# Interface mutations in a minibinder against CutA

Target, the bacterial cation tolerance protein CutA: MTDALLVFTTFPEAEGAARLATQLVRDKLAACVNVLPAMQSFYVWQDQETSGSEHLLLIKTRDALYPQLEAAILAAHPYELPEIIATSIHRGLPGYLNWIEASTS

Starting binder, 78 residues: GEEERRKLERELRMVRMMLEFARDALAHVYRLEEDGKKRGEGDDETFKRLIKNAKEKLRERIKALEKEEREVEEALRQ

The predicted pose of the binder on its target:
Amino acid sequence: MTDALLVFTTFPEAEGAARLATQLVRDKLAACVNVLPAMQSFYVWQDQETSGSEHLLLIKTRDALYPQLEAAILAAHPYELPEIIATSIHRGLPGYLNWIEASTS
Amino acid sequence: GEEERRKLERELRMVRMMLEFARDALAHVYRLEEDGKKRGEGDDETFKRLIKNAKEKLRERIKALEKEEREVEEALRQ
Repeated sequence: MTDALLVFTTFPEAEGAARLATQLVRDKLAACVNVLPAMQSFYVWQDQETSGSEHLLLIKTRDALYPQLEAAILAAHPYELPEIIATSIHRGLPGYLNWIEASTS
Repeated sequence: GEEERRKLERELRMVRMMLEFARDALAHVYRLEEDGKKRGEGDDETFKRLIKNAKEKLRERIKALEKEEREVEEALRQ
């Protein structure tokens, strides 16, 4: 599938991440969402070296759904500037790519 | 004192930065809506609902941050 998309976002709490993941699958905005265990993030915030704990979400969807997916994340996310980035799935097992399309249609 | 004033000034900068982010995000949601209409998605009920929810969330957050901004500004005038 040439429009398969992998979207990344992060959430501070596992429960909120799981709720978003469930919503995205129910609304057929994603075929699958992986919620990873807590990880450390490191960055500079207001000129302060900062670290925090958060959960990465790996969202498998179709490129055509990205605007709806982004809106859903913005509606649910606790941050004013959430991490939401995406990359095309360049290659994949054809059956799996077909499943992504079927699950989001 | 001077330490309290510095703390309030840091808080004010934080709130203003959060306001900038939230206002930018709301403007972006309006652009998502506009772009969706150009692609013929303007009448899709799922799309309309997601846009509406994002706008409401961000508008509420902006109002709350504006209130916080005013409170910190008032405290600094003390």

The site on CutA comprised a helical stretch from L65 to A75, the following loop from H77 to L81, and patches around D27 and W45. The binder faced it with two helices. All structures and effects described here were predicted, and none was measured. Each mutant was made from the current lead, initially the starting binder, and compared with it.

## The target helix and the E80 loop

A22R+F47M ranked worse. In the lead, A22 on binder helix 1 rested against target E80, and F47 on helix 2 against target Q68. The mutant could not be placed reliably. Arginine may have been too bulky for the alanine's space despite its complementary charge, or the lost ring may have mattered.

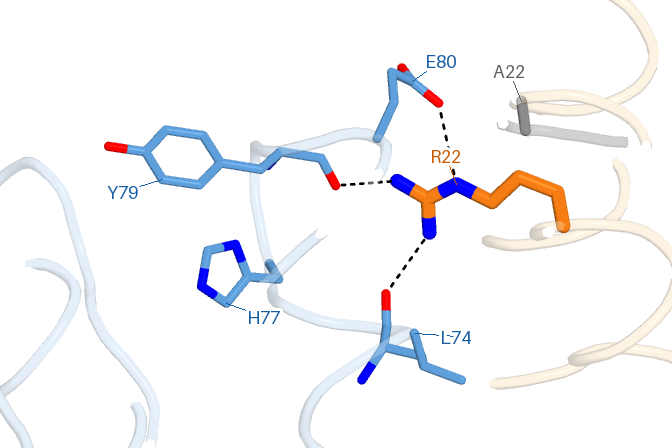
A22R near target Y79 and E80, with the old side chain gray, the new one orange and target residues blue. The close-ups each come from a single predicted structure, whose polar contacts are dashed; the text goes by what most predictions agree on, which may be fewer bonds.

L50R+K57R decreased predicted affinity. On helix 2, L50 had touched target Q68 and A72, while K57 had hydrogen-bonded to the backbone of target A75 and H77. No dependable new arrangement emerged, but a long, charged side chain at position 50 plausibly suited that packing site poorly.

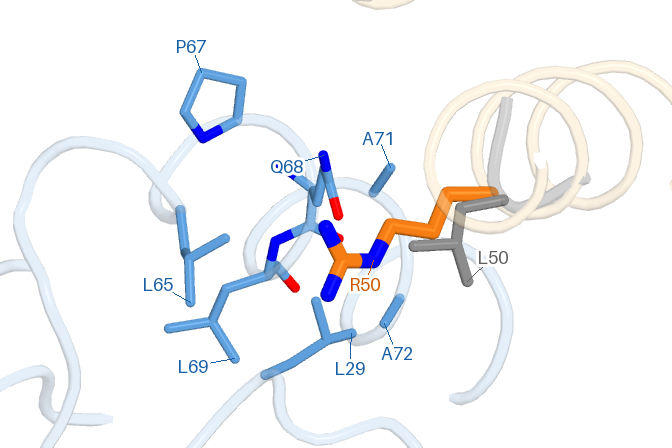
L50R, overlaid on the earlier pose, near target L29, Q68 and A72.

With F21M+L32M, the design ranked worse. On helix 1, F21 had lain against target W45, E80 and L81, and L32 against target P67. Flexible methionines might have fitted these surfaces less snugly, although their placement was uncertain.

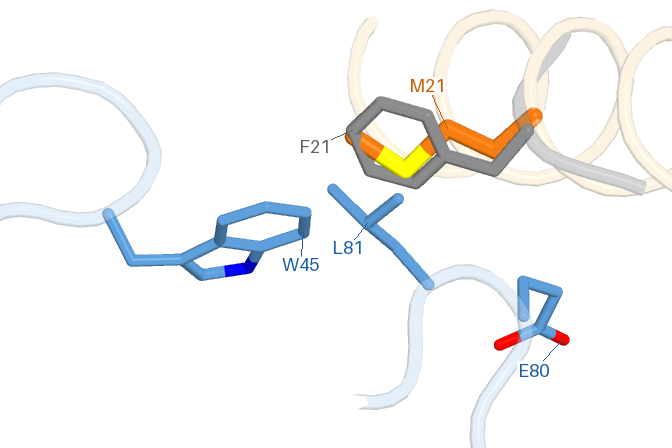
F21M beside target W45, E80 and L81.

H28L+A54E also ranked below the current lead. Leucine could not reproduce the hydrogen bond from binder H28 to target E70, and glutamate added size and charge where binder A54 had met target A75. Either could have contributed; the model offered no trustworthy contacts to distinguish them.

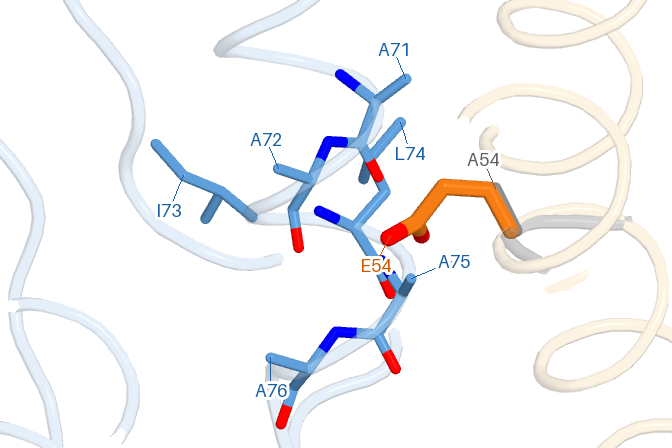
A54E, superimposed on the earlier pose, near target A71 and A75.

For R39M+K57W, predicted affinity decreased. Binder R39 had only grazed target P67, so the more likely cost lay at position 57, where a rigid indole replaced the flexible amine that reached the target backbone. The mutant's binding geometry remained unresolved.

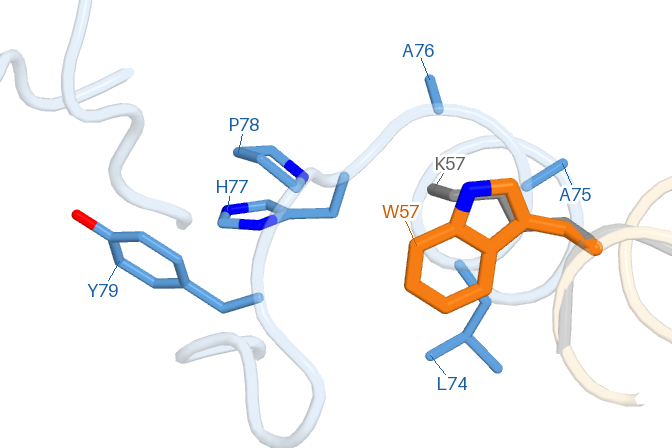
K57W, laid onto the earlier pose, near target A75 and H77.

R49F+R61M ranked worse and gave no reliable complex. Both helix 2 arginines had formed salt bridges, R49 with target D27 and R61 with target E80, and R61 had also hydrogen-bonded to the backbone of target P78. Nonpolar replacements could not supply that chemistry, which probably explained the decline.

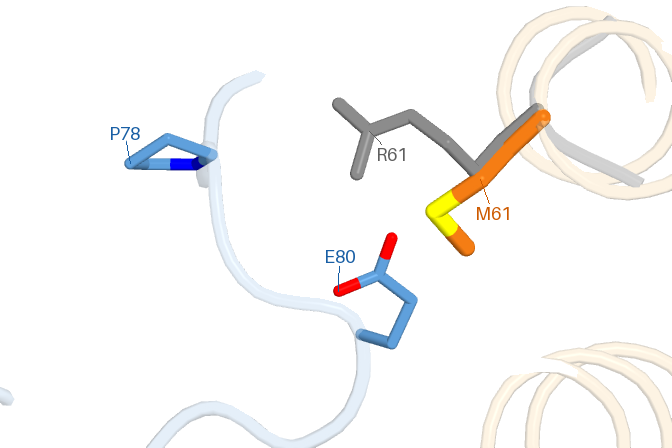
R61M, overlaid on the earlier pose, beside target P78 and E80.

L32F+A54F lowered predicted affinity. It put aromatic rings at the binder positions facing target P67 and A75. Crowding against the target helix was plausible, especially in place of alanine, but the new contacts could not be established.

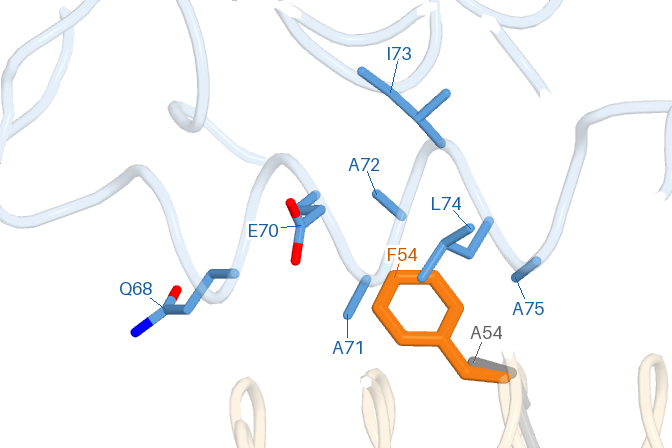
A54F, superimposed on the earlier pose, beside target A71 and A75.

L32F+A54G likewise ranked worse, with uncertain placement. Glycine removed the methyl group that touched target A75, and it tends to destabilize helices. Because this mutant shared L32F with the previous one, the ring facing target P67 could also have accounted for both results.

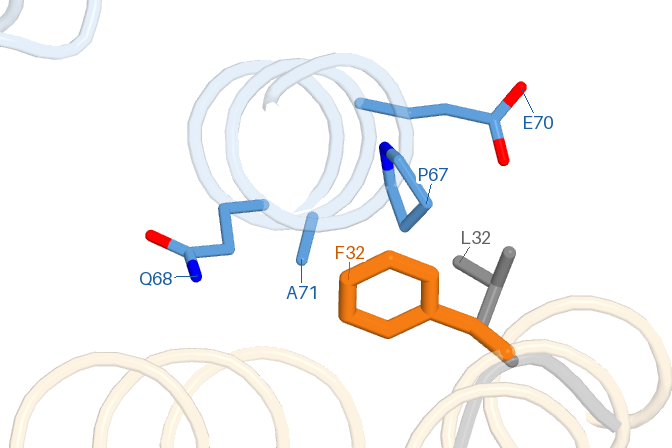
L32F, laid onto the earlier pose, near target P67 and E70.

## Around target D27, Q68 and A75

M18Q+T46R ranked better and became the current lead. On helix 1, Q18 lay against target E80 as methionine had. On helix 2, T46 had lacked a steady partner, whereas R46 reached target L29 and hydrogen-bonded to target Q68 and the D27 backbone. Arginine's length and hydrogen-bond donors offered a likely explanation, although neither mutation was tested alone.

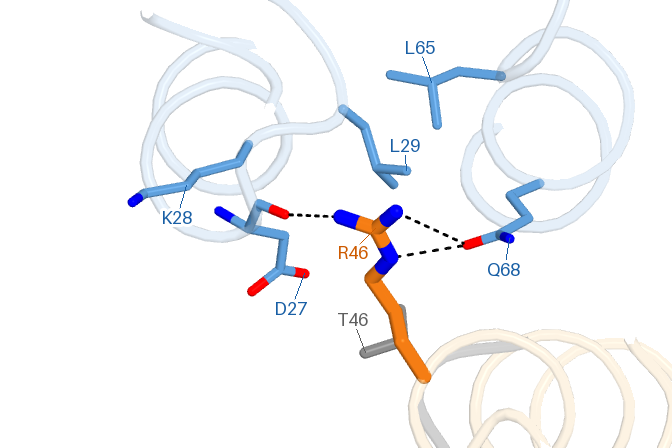
T46R among target D27, L29 and Q68.

R39Q+K57V ranked far worse than this new lead. Binder R39 had been marginal at target P67, while K57 had touched target A75 and hydrogen-bonded to the H77 backbone. Valine is short, has no side-chain donor and is a modest helix former. These were plausible costs, though no convincing bound arrangement was found.

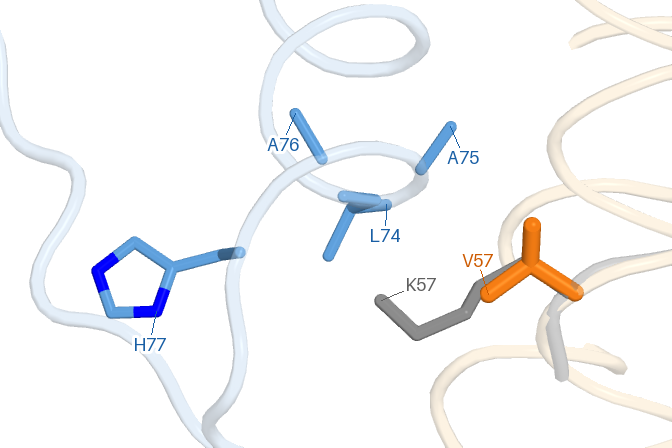
K57V near target A75 and H77.

After F47Q+N53M, predicted affinity decreased. On helix 2, F47 had covered target Q68 and N53 had only brushed target A75. The new contacts were uncertain. Both pairs that removed F47 had now fared worse, suggesting that its broad ring was useful against the target glutamine.

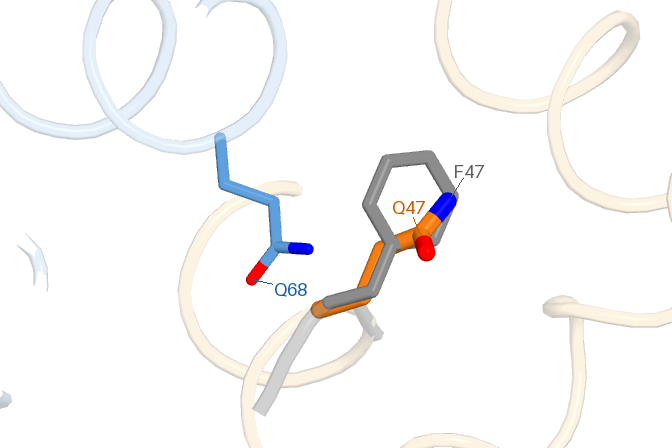
F47Q beside target Q68.

Y30E+D44K ranked worse. Binder position 30, on helix 1, had no lasting target contact before or after, and the binder loop mutation D44K lost only a faint contact with target Q68. The contacts did not explain this result.

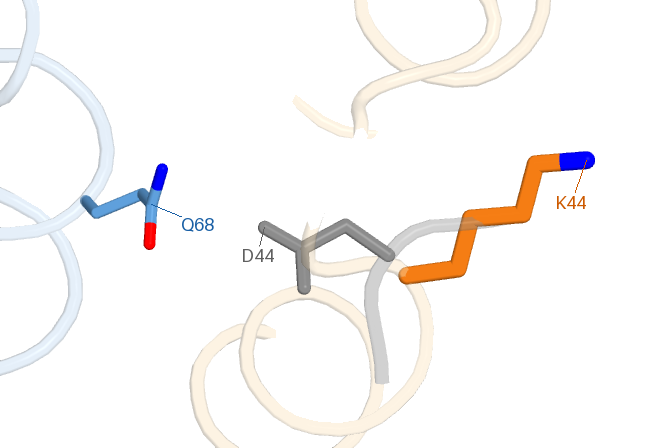
D44K shown with target Q68.

R13L+R46A decreased predicted affinity and left the binder's position unclear. R13 on helix 1 had scarcely reached target Q46. Alanine at binder position 46 was presumably too short to engage target D27, L29 and Q68, consistent with a useful role for arginine there.

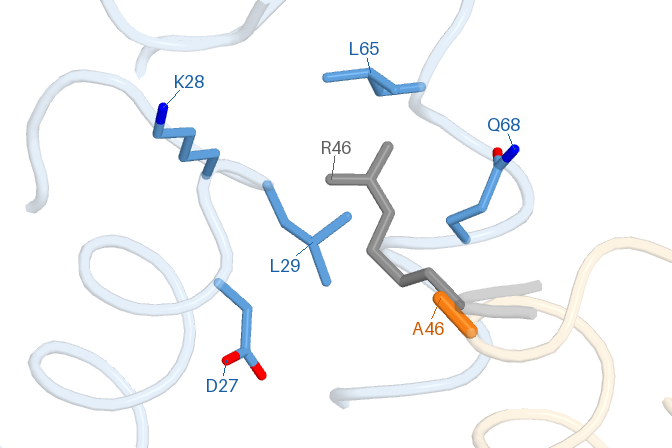
R46A near target D27, L29 and Q68.

With E41A+A54G, the design ranked far worse and could not be positioned with confidence. E41 in the binder loop had only skimmed target Q68, while A54 had sat against target A75. Glycine may again have cost packing and helix stability, but the contacts alone did not account for so large a drop.

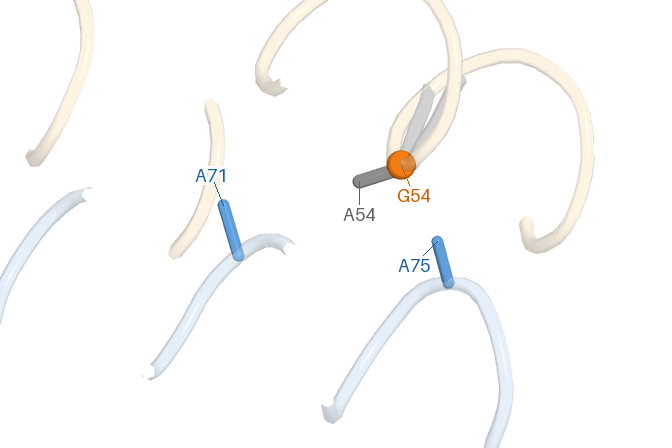
A54G, overlaid on the earlier pose, near target A71 and A75.

## Target E80 and the surface from P67 to A72

Q18R+L50V greatly increased predicted affinity, and both mutations joined R46 in the current lead. Binder R18 still lay against target E80 but added a salt bridge that neutral glutamine could not form. Binder L50 had contacted target L29, Q68 and A72; the smaller V50 contacted Q68, A71 and A72.

Other contacts shifted too. Binder A54 moved from target A75 to A71, and binder K57 lost its bond to the target H77 backbone. Binder R46 gained a hydrogen bond to the target K28 backbone while approaching the like charge of target R62. The gain could have come from the salt bridge, a resettling of helix 2, or both.

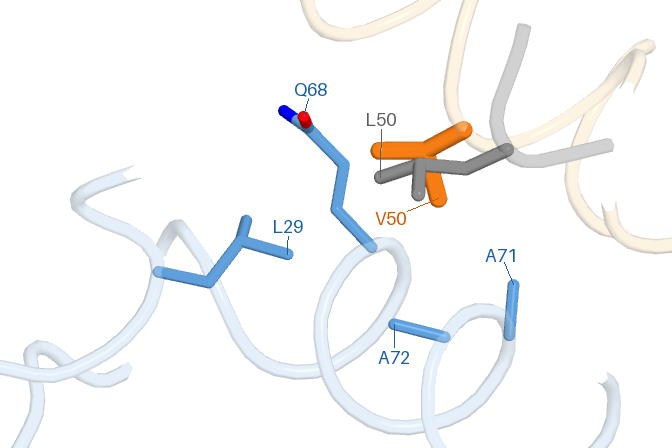
L50V among target L29, Q68, A71 and A72.

F21L+L32I ranked better and was carried forward. Binder L21 kept target E80 and L81 but gave up W45, and I32 stayed against target P67. Elsewhere, binder R46 gained packing with target L65, while binder A22 lost target E80 and binder V50 lost target A71. Since methionines at positions 21 and 32 had ranked worse, branched side chains may have fitted better, though that earlier mutant came from a different lead.

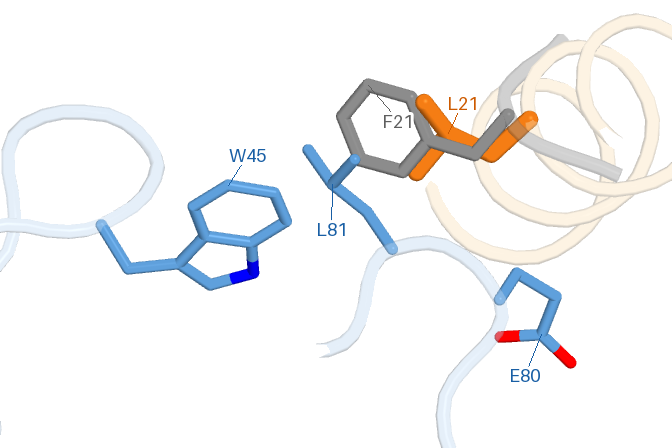
F21L beside target W45, E80 and L81.

## The whole interface

The best design carried M18R+F21L+L32I+T46R+L50V and ranked far better than the start, with a confidently predicted interface.

Final sequence: GEEERRKLERELRMVRMRLELARDALAHVYRIEEDGKKRGEGDDERFKRVIKNAKEKLRERIKALEKEEREVEEALRQ

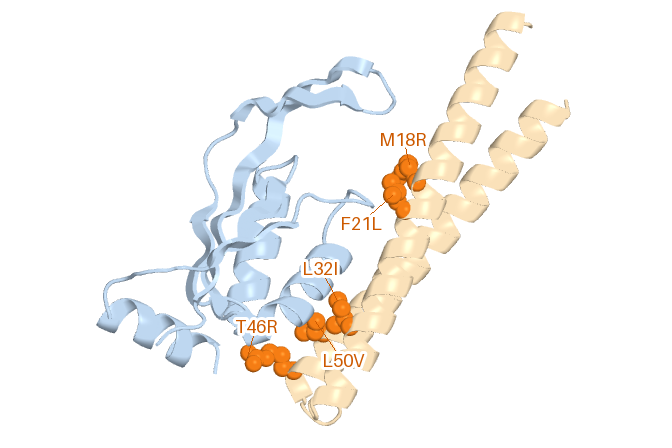
The final complex, with the target pale blue, the binder pale orange and side chains that differ from the start as orange spheres.

The predictions favored arginines opposite the target's acidic residues: binder R18 and R61 at target E80, and binder R49 at target D27. They also favored a long hydrogen-bond donor at binder position 46, where arginine finally reached the backbones of target K28 and T104 and lay against target L29 and L65. Binder H28 kept its hydrogen bond to target E70, and binder K57 its packing with target A75.

Along the target helix, the preferred binder side chains were nonpolar and mostly compact: I32 at P67, V50 at Q68 and A72, and A54 at A71, with the larger F47 at Q68. Binder L21 covered target E80 and L81. Binder M14 and M17 near target Q46, and binder L65 at target E80, also made contact but were never varied.

Because all mutations came in pairs, single-position preferences remained inferences. Within that limit, the predictions argued against removing the salt-bridging arginines, shortening R46, replacing F47 or K57, placing arginine at binder position 22 or 50, putting phenylalanine at 32, or exchanging A54 for glycine or a larger side chain.